# Editing a nanobody against an HTH arsR-type domain-containing protein

The target was an HTH arsR-type domain-containing protein: MDLLEIFKALSNPTRLQILKGLKDPAKNFPPQDEGDVHTVGVCVSSIQEGIGLSQSTVSGYLATLQRVGLVEVRRIGQWTYYKRNEATISALAEIIGKDL

The starting nanobody, numbered sequentially rather than by an antibody scheme, was: EVQLVESGGGLVQPGRSLTLSCAASGFTFPPNYMGWYRQAPGKQRELVAAINAVGTRYADSVKGRFTISRDNAKNSIYLQMNSLRPEDTALYYCAATEQTSDGFKFYWGQGTQVTVSS

Predicted complex (target, then binder):
């Protein structure tokens, strides 16, 4: 776990809010056309639609979160899905509480 | 409290036009995303049209017939529906995104019924 890179990834209001939204994606993002949010995660188009930013900007934000392990990506056919990485977030919380 | 109030639904004949309105209130900042969704009996709710800072998007089934617009001074969106078909019969919902300290939150209105029949 690279703690500094995780904090850099979270030091953007929109990236932080995407991660928070993924805690309850069925209530926080527009409905998606394909895939159950509980099983596969939220497709990138639903995240983009709800945030109202360009596709390249939203894709960049999601790539940043994925690179540091805060979200997991799953590709099924033409669809790309994102889900919170609860193991990473739990480990981060423990590090903050015990080592910082 | 965030509220989305739709109006303008009704019974119309095929080929006619109807304009839906949605008034938004209770947002701390103007929502970045607003849109129209519809749900026909026995079907899933589907996007009809959306508007955000990037532009507009339409479902393929309504492109060229429906137009979404936004009046920022009134914090409202509209859906102009032309050349209506029986397949457009549905409950039409307004939707919007709120940016909160807990992340983005997605809100629905109560819906307004549109019925297209001879």
């Amino acid at each position: 776990m690279d703690l500094l890179e995780i904090f850099k990834a979270l030091s953007n209001p929109t990236r932080l809010q995407i991660l928070k939204g993924l805690k309850d994606p069925a209530k926080n993002f527009p409905p998606q056309d394909e895939g159950d949010v509980h099983t596969v995660g939220v497709c990138v188009s639903s995240i983009q639609e709800g945030i109202g930013l360009s596709q390249s900007t939203v894709s960049g934000y999601l790539a940043t979160l994925q690179r540091v392990g805060l979200v997991e990506v799953r590709r099924i056919g033409q669809w790309t899905y994102y889900k919170r990485n609860e193991a990473t977030i739990s480990a981060l919380a423990e590090i903050i509480g015990k080592d910082l | 409290e965030v509220q989305l109030v739709e109006s303008g639904g009704g019974l119309v004949q095929p080929g006619r036009s109807l304009t839906l309105s949605c008034a938004a209130s209770g947002f701390t900042f103007p929502p970045n995303y607003m849109g129209w969704y519809r749900q026909a009996p026995g079907k899933q709710r589907e996007l009809v049209a959306a508007i955000n800072a990037v532009g507009t998007r339409y479902a393929d089934s309504v492109k060229g017939r429906f137009t979404i617009s936004r009046d920022n001074a009134k914090n409202s969106i509209y859906l102009q529906m032309n050349s209506l078909r029986p397949e457009d019969t549905a409950l039409y919902y307004c939707a919007a995104t709120e940016q909160t300290s807990d992340g983005f939150k997605f809100y629905w209105g109560q819906g307004t019924q549109v019925t297209v029949s001879s």

Every structure and outcome described here came from computational prediction, not from experiment.

## N52I, R57Q, G103F and F104L

Judged against the starting design, the mutant with N52I, R57Q, G103F and F104L had a looser predicted hold on the target. The edits removed an amide and a positive charge from CDR2, and moved an aromatic ring one place along CDR3. Neither design could be placed reliably on the target, so contacts offered no explanation. The starting sequence remained the working design.

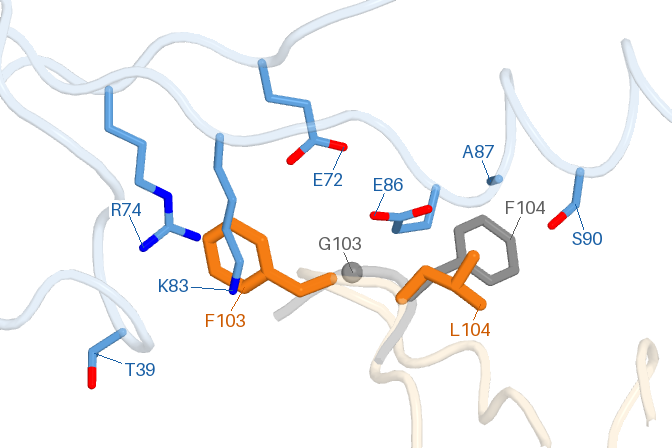
F104L and G103F, with the old binder laid onto the new pose, old side chains in gray, new ones in orange, and target residues including E72, R74 and K83 in blue. Here and below, any dashes link polar atoms that lie close in one sampled model; the description keeps to bonds found in a majority of the models.

## Y33N, V54L, Q99T and T100Q

For Y33N, V54L, Q99T and T100Q together, the computed verdict was that binding was destabilized. CDR1 lost an aromatic ring, CDR2 gained a longer hydrophobic side chain, and two polar CDR3 residues traded places. The binding mode was still uncertain, and no single edit could be blamed. All four were dropped.

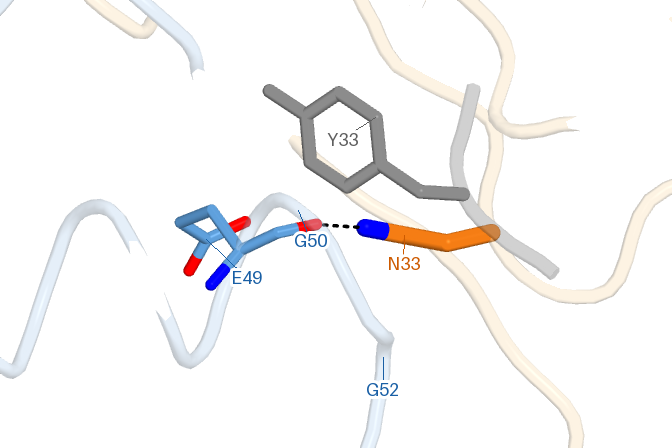
Y33N beside target residues E49, G50 and G52.

## Y33R

Predicted binding with Y33R worsened. This lone CDR1 edit replaced a flat aromatic side chain with a flexible, charged one. The result suggested that tyrosine suited the position better, although there was no dependable structure to show why. Y33 was kept.

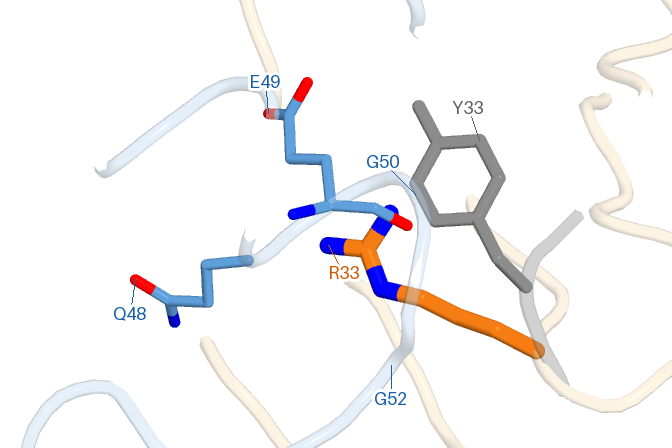
Y33R near target residues Q48, E49, G50 and G52.

## V54L and S101N

Engineered into the working design, V54L and S101N tightened modelled binding. The nanobody now took up a well-defined position. In CDR2, L54 lay against target loop residues G52 and L53, a reasonable setting for a nonpolar side chain. In CDR3, the backbone of N101 formed a hydrogen bond to target K20. The contributions of the two edits could not be separated, and both entered the working design.

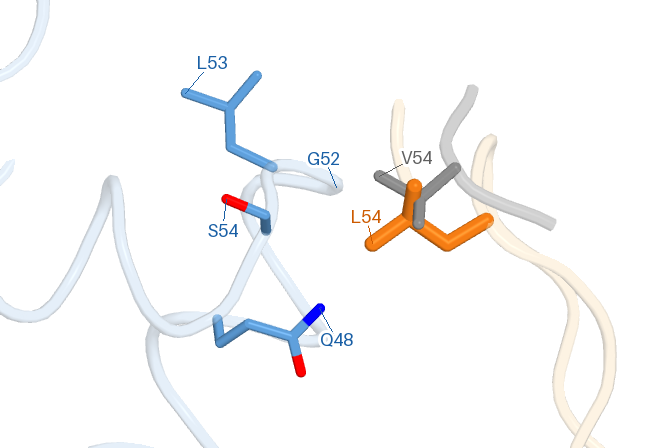
V54L with target residues Q48, G52, L53 and S54.

## L54F and F106N

Placed in the working design, L54F and F106N appeared highly unfavorable to predicted binding. Beforehand, binder F106 in CDR3 had covered target N28, F29, P30 and P31 and shared a backbone hydrogen bond with target K27. The mutant had no reliable pose. Polar asparagine may have been a poor partner for that proline-rich stretch, or phenylalanine at binder position 54 too bulky beside target G52 and L53. Neither edit was kept.

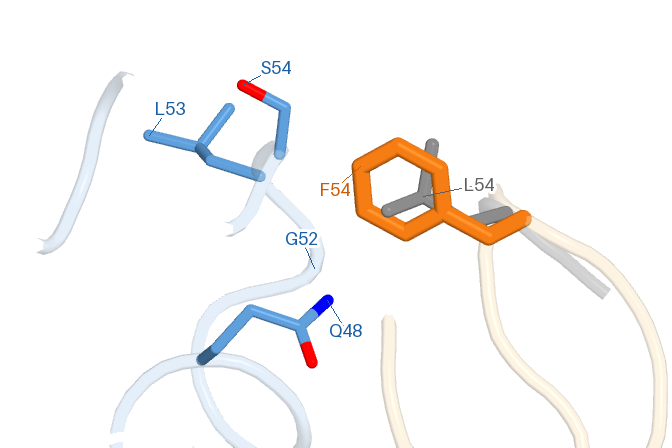
L54F, with the mutant laid onto the earlier pose, near target Q48, G52, L53 and S54.

## L54G and K105Q

Introducing L54G and K105Q sharply lowered predicted affinity. Glycine removed the side chain that had rested on target G52 and L53, while glutamine neutralized a CDR3 lysine that had only grazed target N28. The nanobody could no longer be positioned with confidence, and either edit could have been responsible. The working design was unchanged.

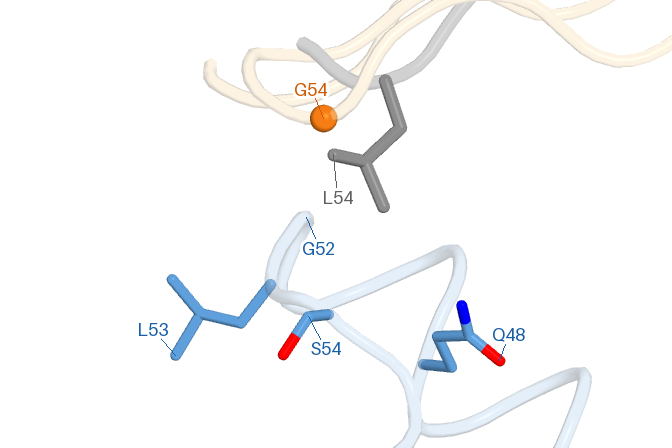
L54G beside target residues Q48, G52, L53 and S54.

## L54V, Q99F, F104L and F106L

Compared with the working design, the mutant with L54V, Q99F, F104L and F106L had a much firmer predicted hold. Binder Q99 had hydrogen-bonded to target Q17; F99 gave up that bond but lay against both Q17 and the nonpolar I51. Binder F104 had contacted target Q17, I18 and I51. The smaller L104 settled against target F29, G50 and I51, and its backbone hydrogen-bonded to both the backbone and side chain of Q17.

Other contacts shrank. The restored V54 touched only target L53, and L106 kept only target N28, losing the backbone bond to K27. A better fit of CDR3 around target Q17 and I51 plausibly outweighed these losses, though no edit was isolated. This mutant became the working design.

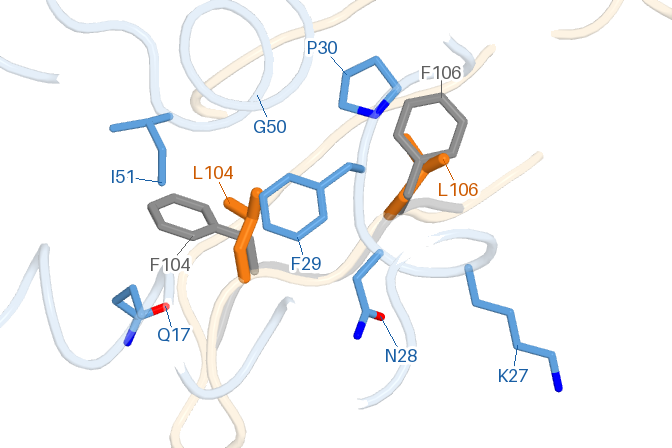
F104L and F106L among target residues Q17, N28, F29, G50 and I51.

## K105T

The prediction for K105T was a large destabilization of binding. Lysine and threonine each only brushed target N28, so the direct contact explained little. Elsewhere, binder L104 lost its hydrogen bonds to target Q17, and binder T97 lost its packing against target G50. Threonine branches close to the backbone and may have shifted the loop. K105 was retained.

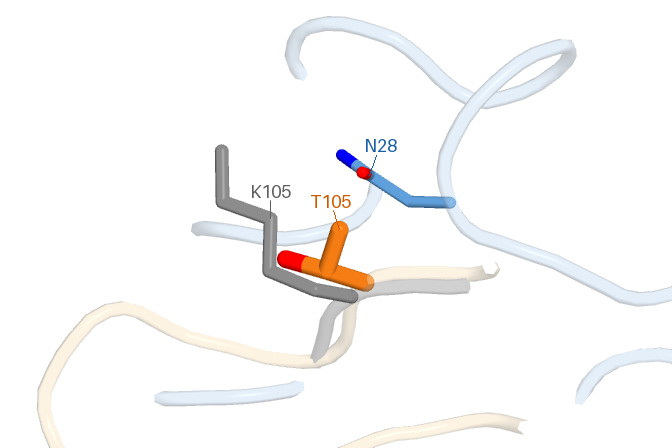
K105T next to target residue N28.

## N32F, Y33Q, N52L and L104Q

Modelled binding with N32F, Y33Q, N52L and L104Q worsened greatly. In CDR1, N32 had touched target I51, and Y33 had rested on target P30, E49 and G50. Binder N52 had hydrogen-bonded to the backbone of target E49, which a leucine side chain cannot do, and L104 had occupied a largely nonpolar site. With all three loops altered, no dependable pose remained and the cause could not be narrowed down. The edits were discarded.

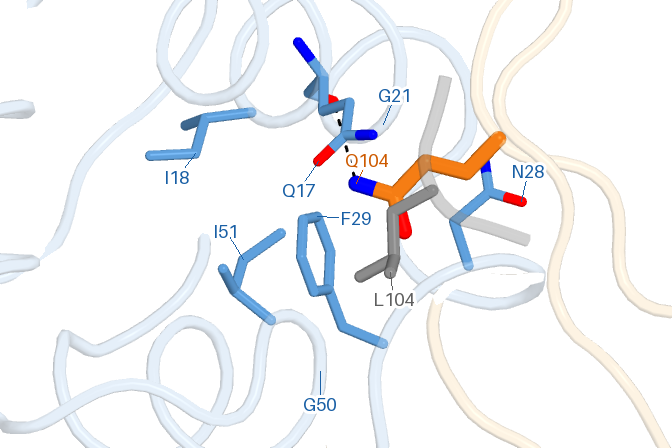
L104Q among target residues Q17, I18, F29, G50 and I51.

## G103L

Built into the working design, G103L was predicted to loosen binding severely. The glycine had sat lightly against target Q17, K20 and G21, whereas leucine only skimmed Q17. Binder N101 switched its backbone bond from target K20 to Q17, and binder L106 gained one to target K27. However, binder L104 lost its bond to the Q17 backbone, and binder N32 lost its packing on target I51. The loop probably needed glycine's small size or flexibility beside the target helix, and G103 stayed.

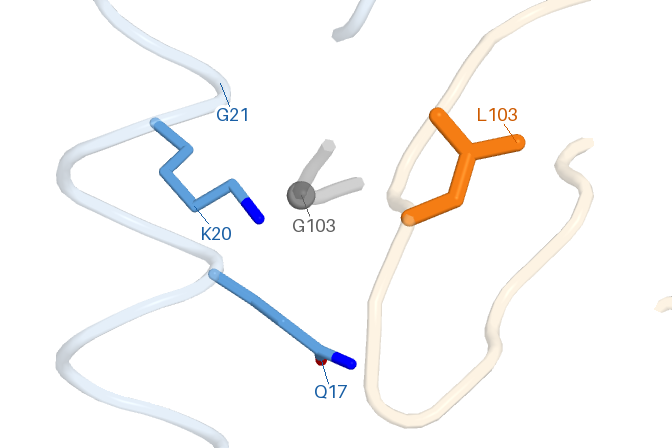
G103L facing target residues Q17, K20 and G21.

## N32Y, T97N, T100L and G103M

In the model, N32Y, T97N, T100L and G103M together seemed very unfavorable to binding. Binder T97 had packed against target P30 and G50 and hydrogen-bonded to the G50 backbone, while the backbone of binder T100 had bonded to target Q17. The mutant's placement was uncertain. Replacing G103 was again a plausible cause, but so were disturbing these contacts and enlarging binder N32 beside target I51. None of the edits was carried forward.

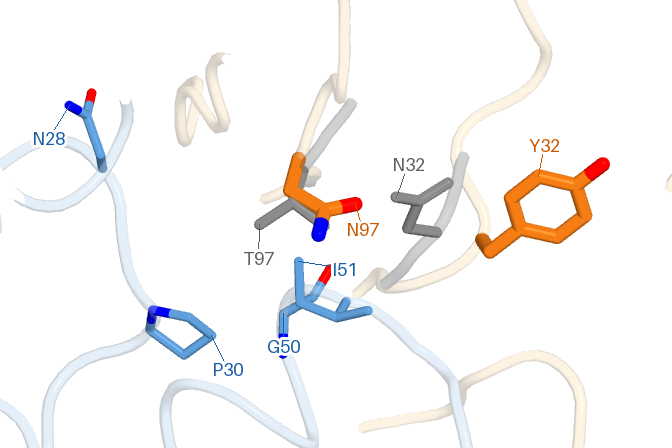
N32Y and T97N, with the mutant laid onto the earlier pose, near target N28, P30, G50 and I51.

## D102Y

Introducing D102Y into CDR3 greatly lowered computed affinity. Aspartate had made only glancing contact with target K20, and tyrosine did little more with Q17 and K20. Binder F99 gained contact with target T14, and the backbones of binder N101 and G103 bonded to target Q17. Yet F99 and L104 both left target I51, and L104 lost its bond to the Q17 backbone. The new contacts apparently could not replace the old ones, and D102 was kept.

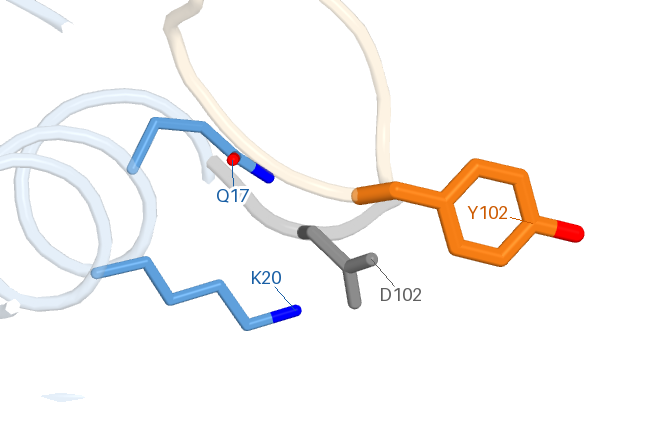
D102Y near target residues Q17 and K20.

## F99Y and N101Y

Against the working design, the mutant with F99Y and N101Y had a far looser predicted hold. Locally, little seemed amiss: Y99 still lay on target Q17 and I51 and added a hydrogen bond to the I51 backbone, while Y101 kept the backbone bond to target K20. The cost may have arisen elsewhere, since binder L104 lost its I51 packing and its bond to the Q17 backbone, and binder T97 stopped packing against target G50. Both edits were dropped.

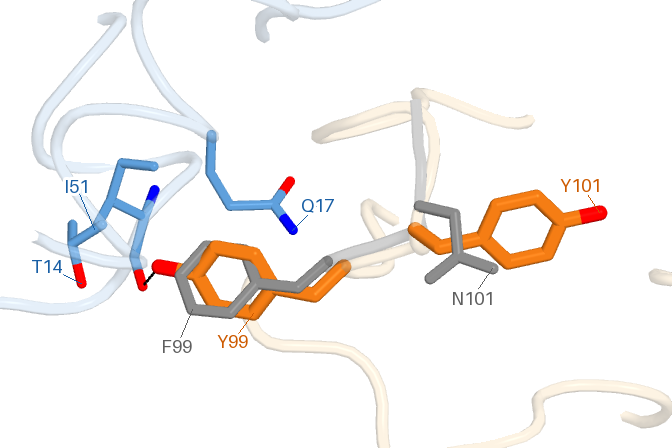
F99Y and N101Y with target residues T14, Q17 and I51.

## A53T and L104Q

The computed verdict on A53T with L104Q was a strong destabilization of binding. A53, in CDR2, had scarcely reached target G52, whereas L104 had nestled against target F29, G50 and I51. No reliable pose emerged. A polar amide in that nonpolar site seemed the likelier cause, although an effect of the larger threonine was not excluded. The working design stood.

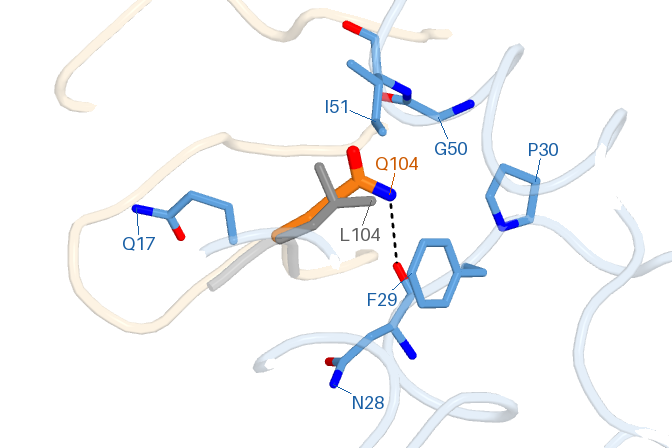
L104Q near target residues Q17, F29, P30, G50 and I51.

## L104F and K105Q

Expected binding with L104F and K105Q worsened markedly, and the complex lost its defined arrangement. Phenylalanine had been accommodated at binder position 104 earlier, but without the backbone bonds to target Q17 seen with leucine. Its return may have disrupted them, or the loop may have depended on K105, as K105T had suggested. Neither edit was adopted.

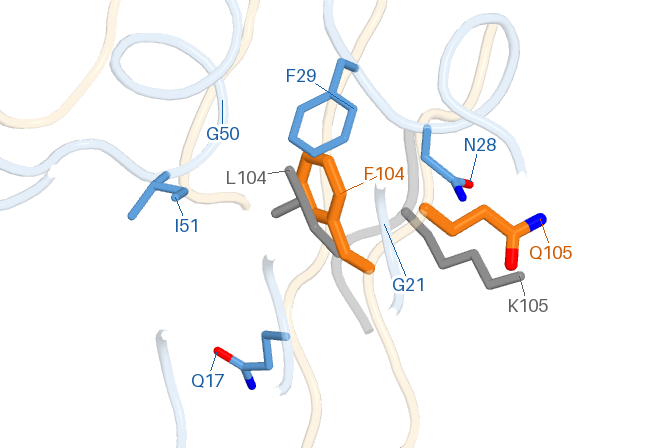
L104F and K105Q among target residues Q17, N28, F29, G50 and I51.

## Y33V, D102L, G103D and L104W

Engineered into the working design, Y33V, D102L, G103D and L104W greatly loosened predicted binding. Valine removed the ring that had lain on target P30, E49 and G50. The other edits moved a charge, removed the glycine and added bulk where CDR3 met target Q17 and K20. Without a trustworthy pose, these effects could not be untangled, and the mutant was set aside.

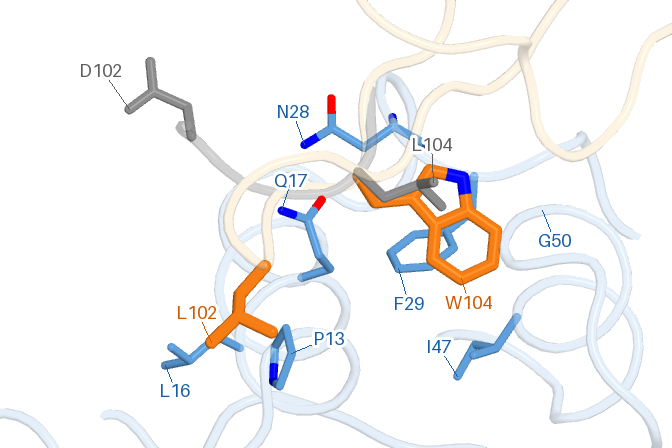
L104W and D102L, with the mutant laid onto the earlier pose, near target P13, L16, Q17, F29 and I47.

## R57Y

On its own, R57Y appeared strongly unfavorable to modelled binding. This CDR2 arginine had formed salt bridges with target D33 and E49. Uncharged tyrosine could not reproduce them, and the mutant had no settled position on the target. The charge pairing therefore seemed to be an important anchor, and R57 was retained.

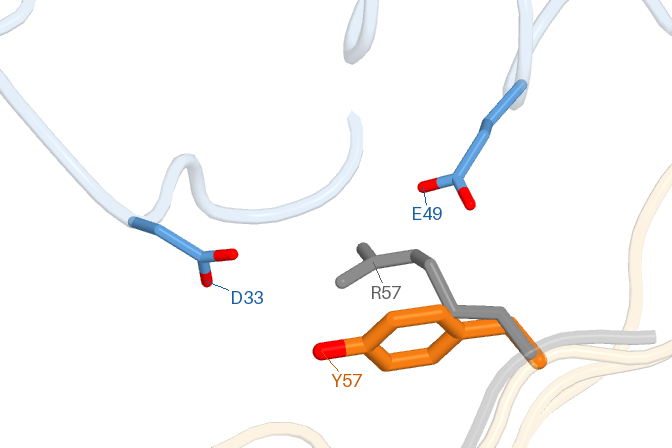
R57Y, with the mutant laid onto the earlier pose, beside target D33 and E49.

## E98Q

Introducing E98Q raised predicted affinity. Neither glutamate nor glutamine at this CDR3 position made a lasting contact with the target, and elsewhere binder N32 lost its packing against target I51, so contacts did not explain the gain. Removing a negative charge may have helped the loop's shape or its electrostatics. The edit joined the working design.

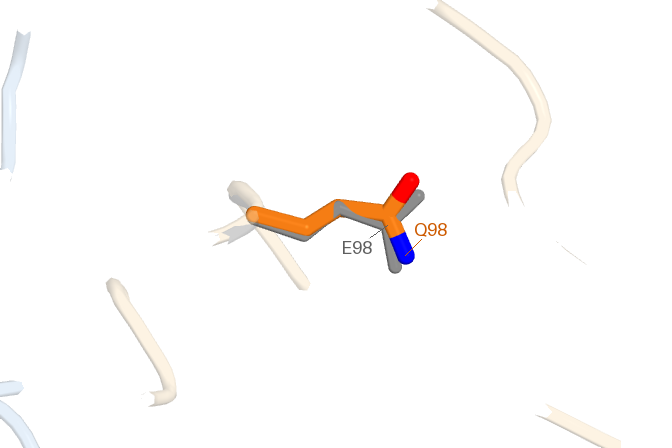
E98Q, with no target residue close enough to be drawn.

## E98Q, Q99F, S101N, F104L and F106L together

The best design overall carried these five edits. It had a confidently modelled interface and was predicted to bind far better than the start.

Its sequence was: EVQLVESGGGLVQPGRSLTLSCAASGFTFPPNYMGWYRQAPGKQRELVAAINAVGTRYADSVKGRFTISRDNAKNSIYLQMNSLRPEDTALYYCAATQFTNDGLKLYWGQGTQVTVSS

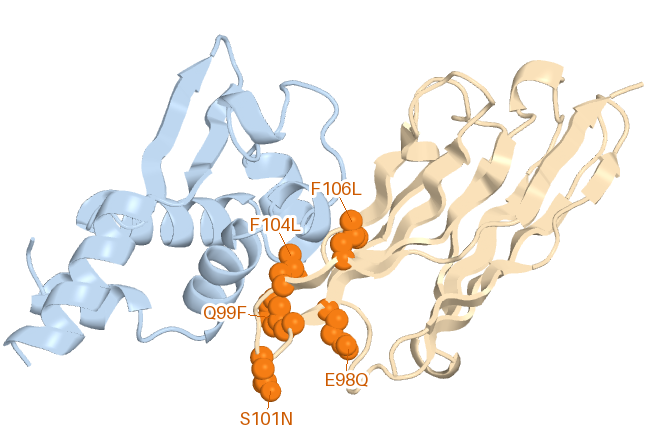
The whole final complex, with the target in pale blue, the binder in pale orange and side chains that differ from the start as orange spheres.

The predictions favored a CDR3 fitted against target Q17 and I51, with nonpolar phenylalanine at binder position 99 and leucine at 104. The backbones of binder T100 and L104 bonded to target Q17, and that of N101 to target K20. Binder D102, G103 and K105 were worth preserving despite their light contacts, and neutral glutamine was preferred to glutamate at 98.

Around this loop, the predictions favored a positively charged R57 opposite target D33 and E49, and an aromatic Y33 against target P30, E49 and G50. In the final model, the small polar side chains of binder N32, N52 and T97 bonded to the target backbone at I51, E49 and G50, respectively. Binder V54 and L106 added packing on target L53 and N28, and framework residues Y37 and W108 lay against target P31, though these contributions were not tested singly.

The predictions argued against removing the charge at binder position 57, adding bulk at 102 or 103, and replacing K105. Polar or larger residues at 104 also fared poorly, but always alongside other edits. New hydrogen bonds elsewhere did not rescue predicted binding in any mutant that lost the backbone pairing between binder L104 and target Q17.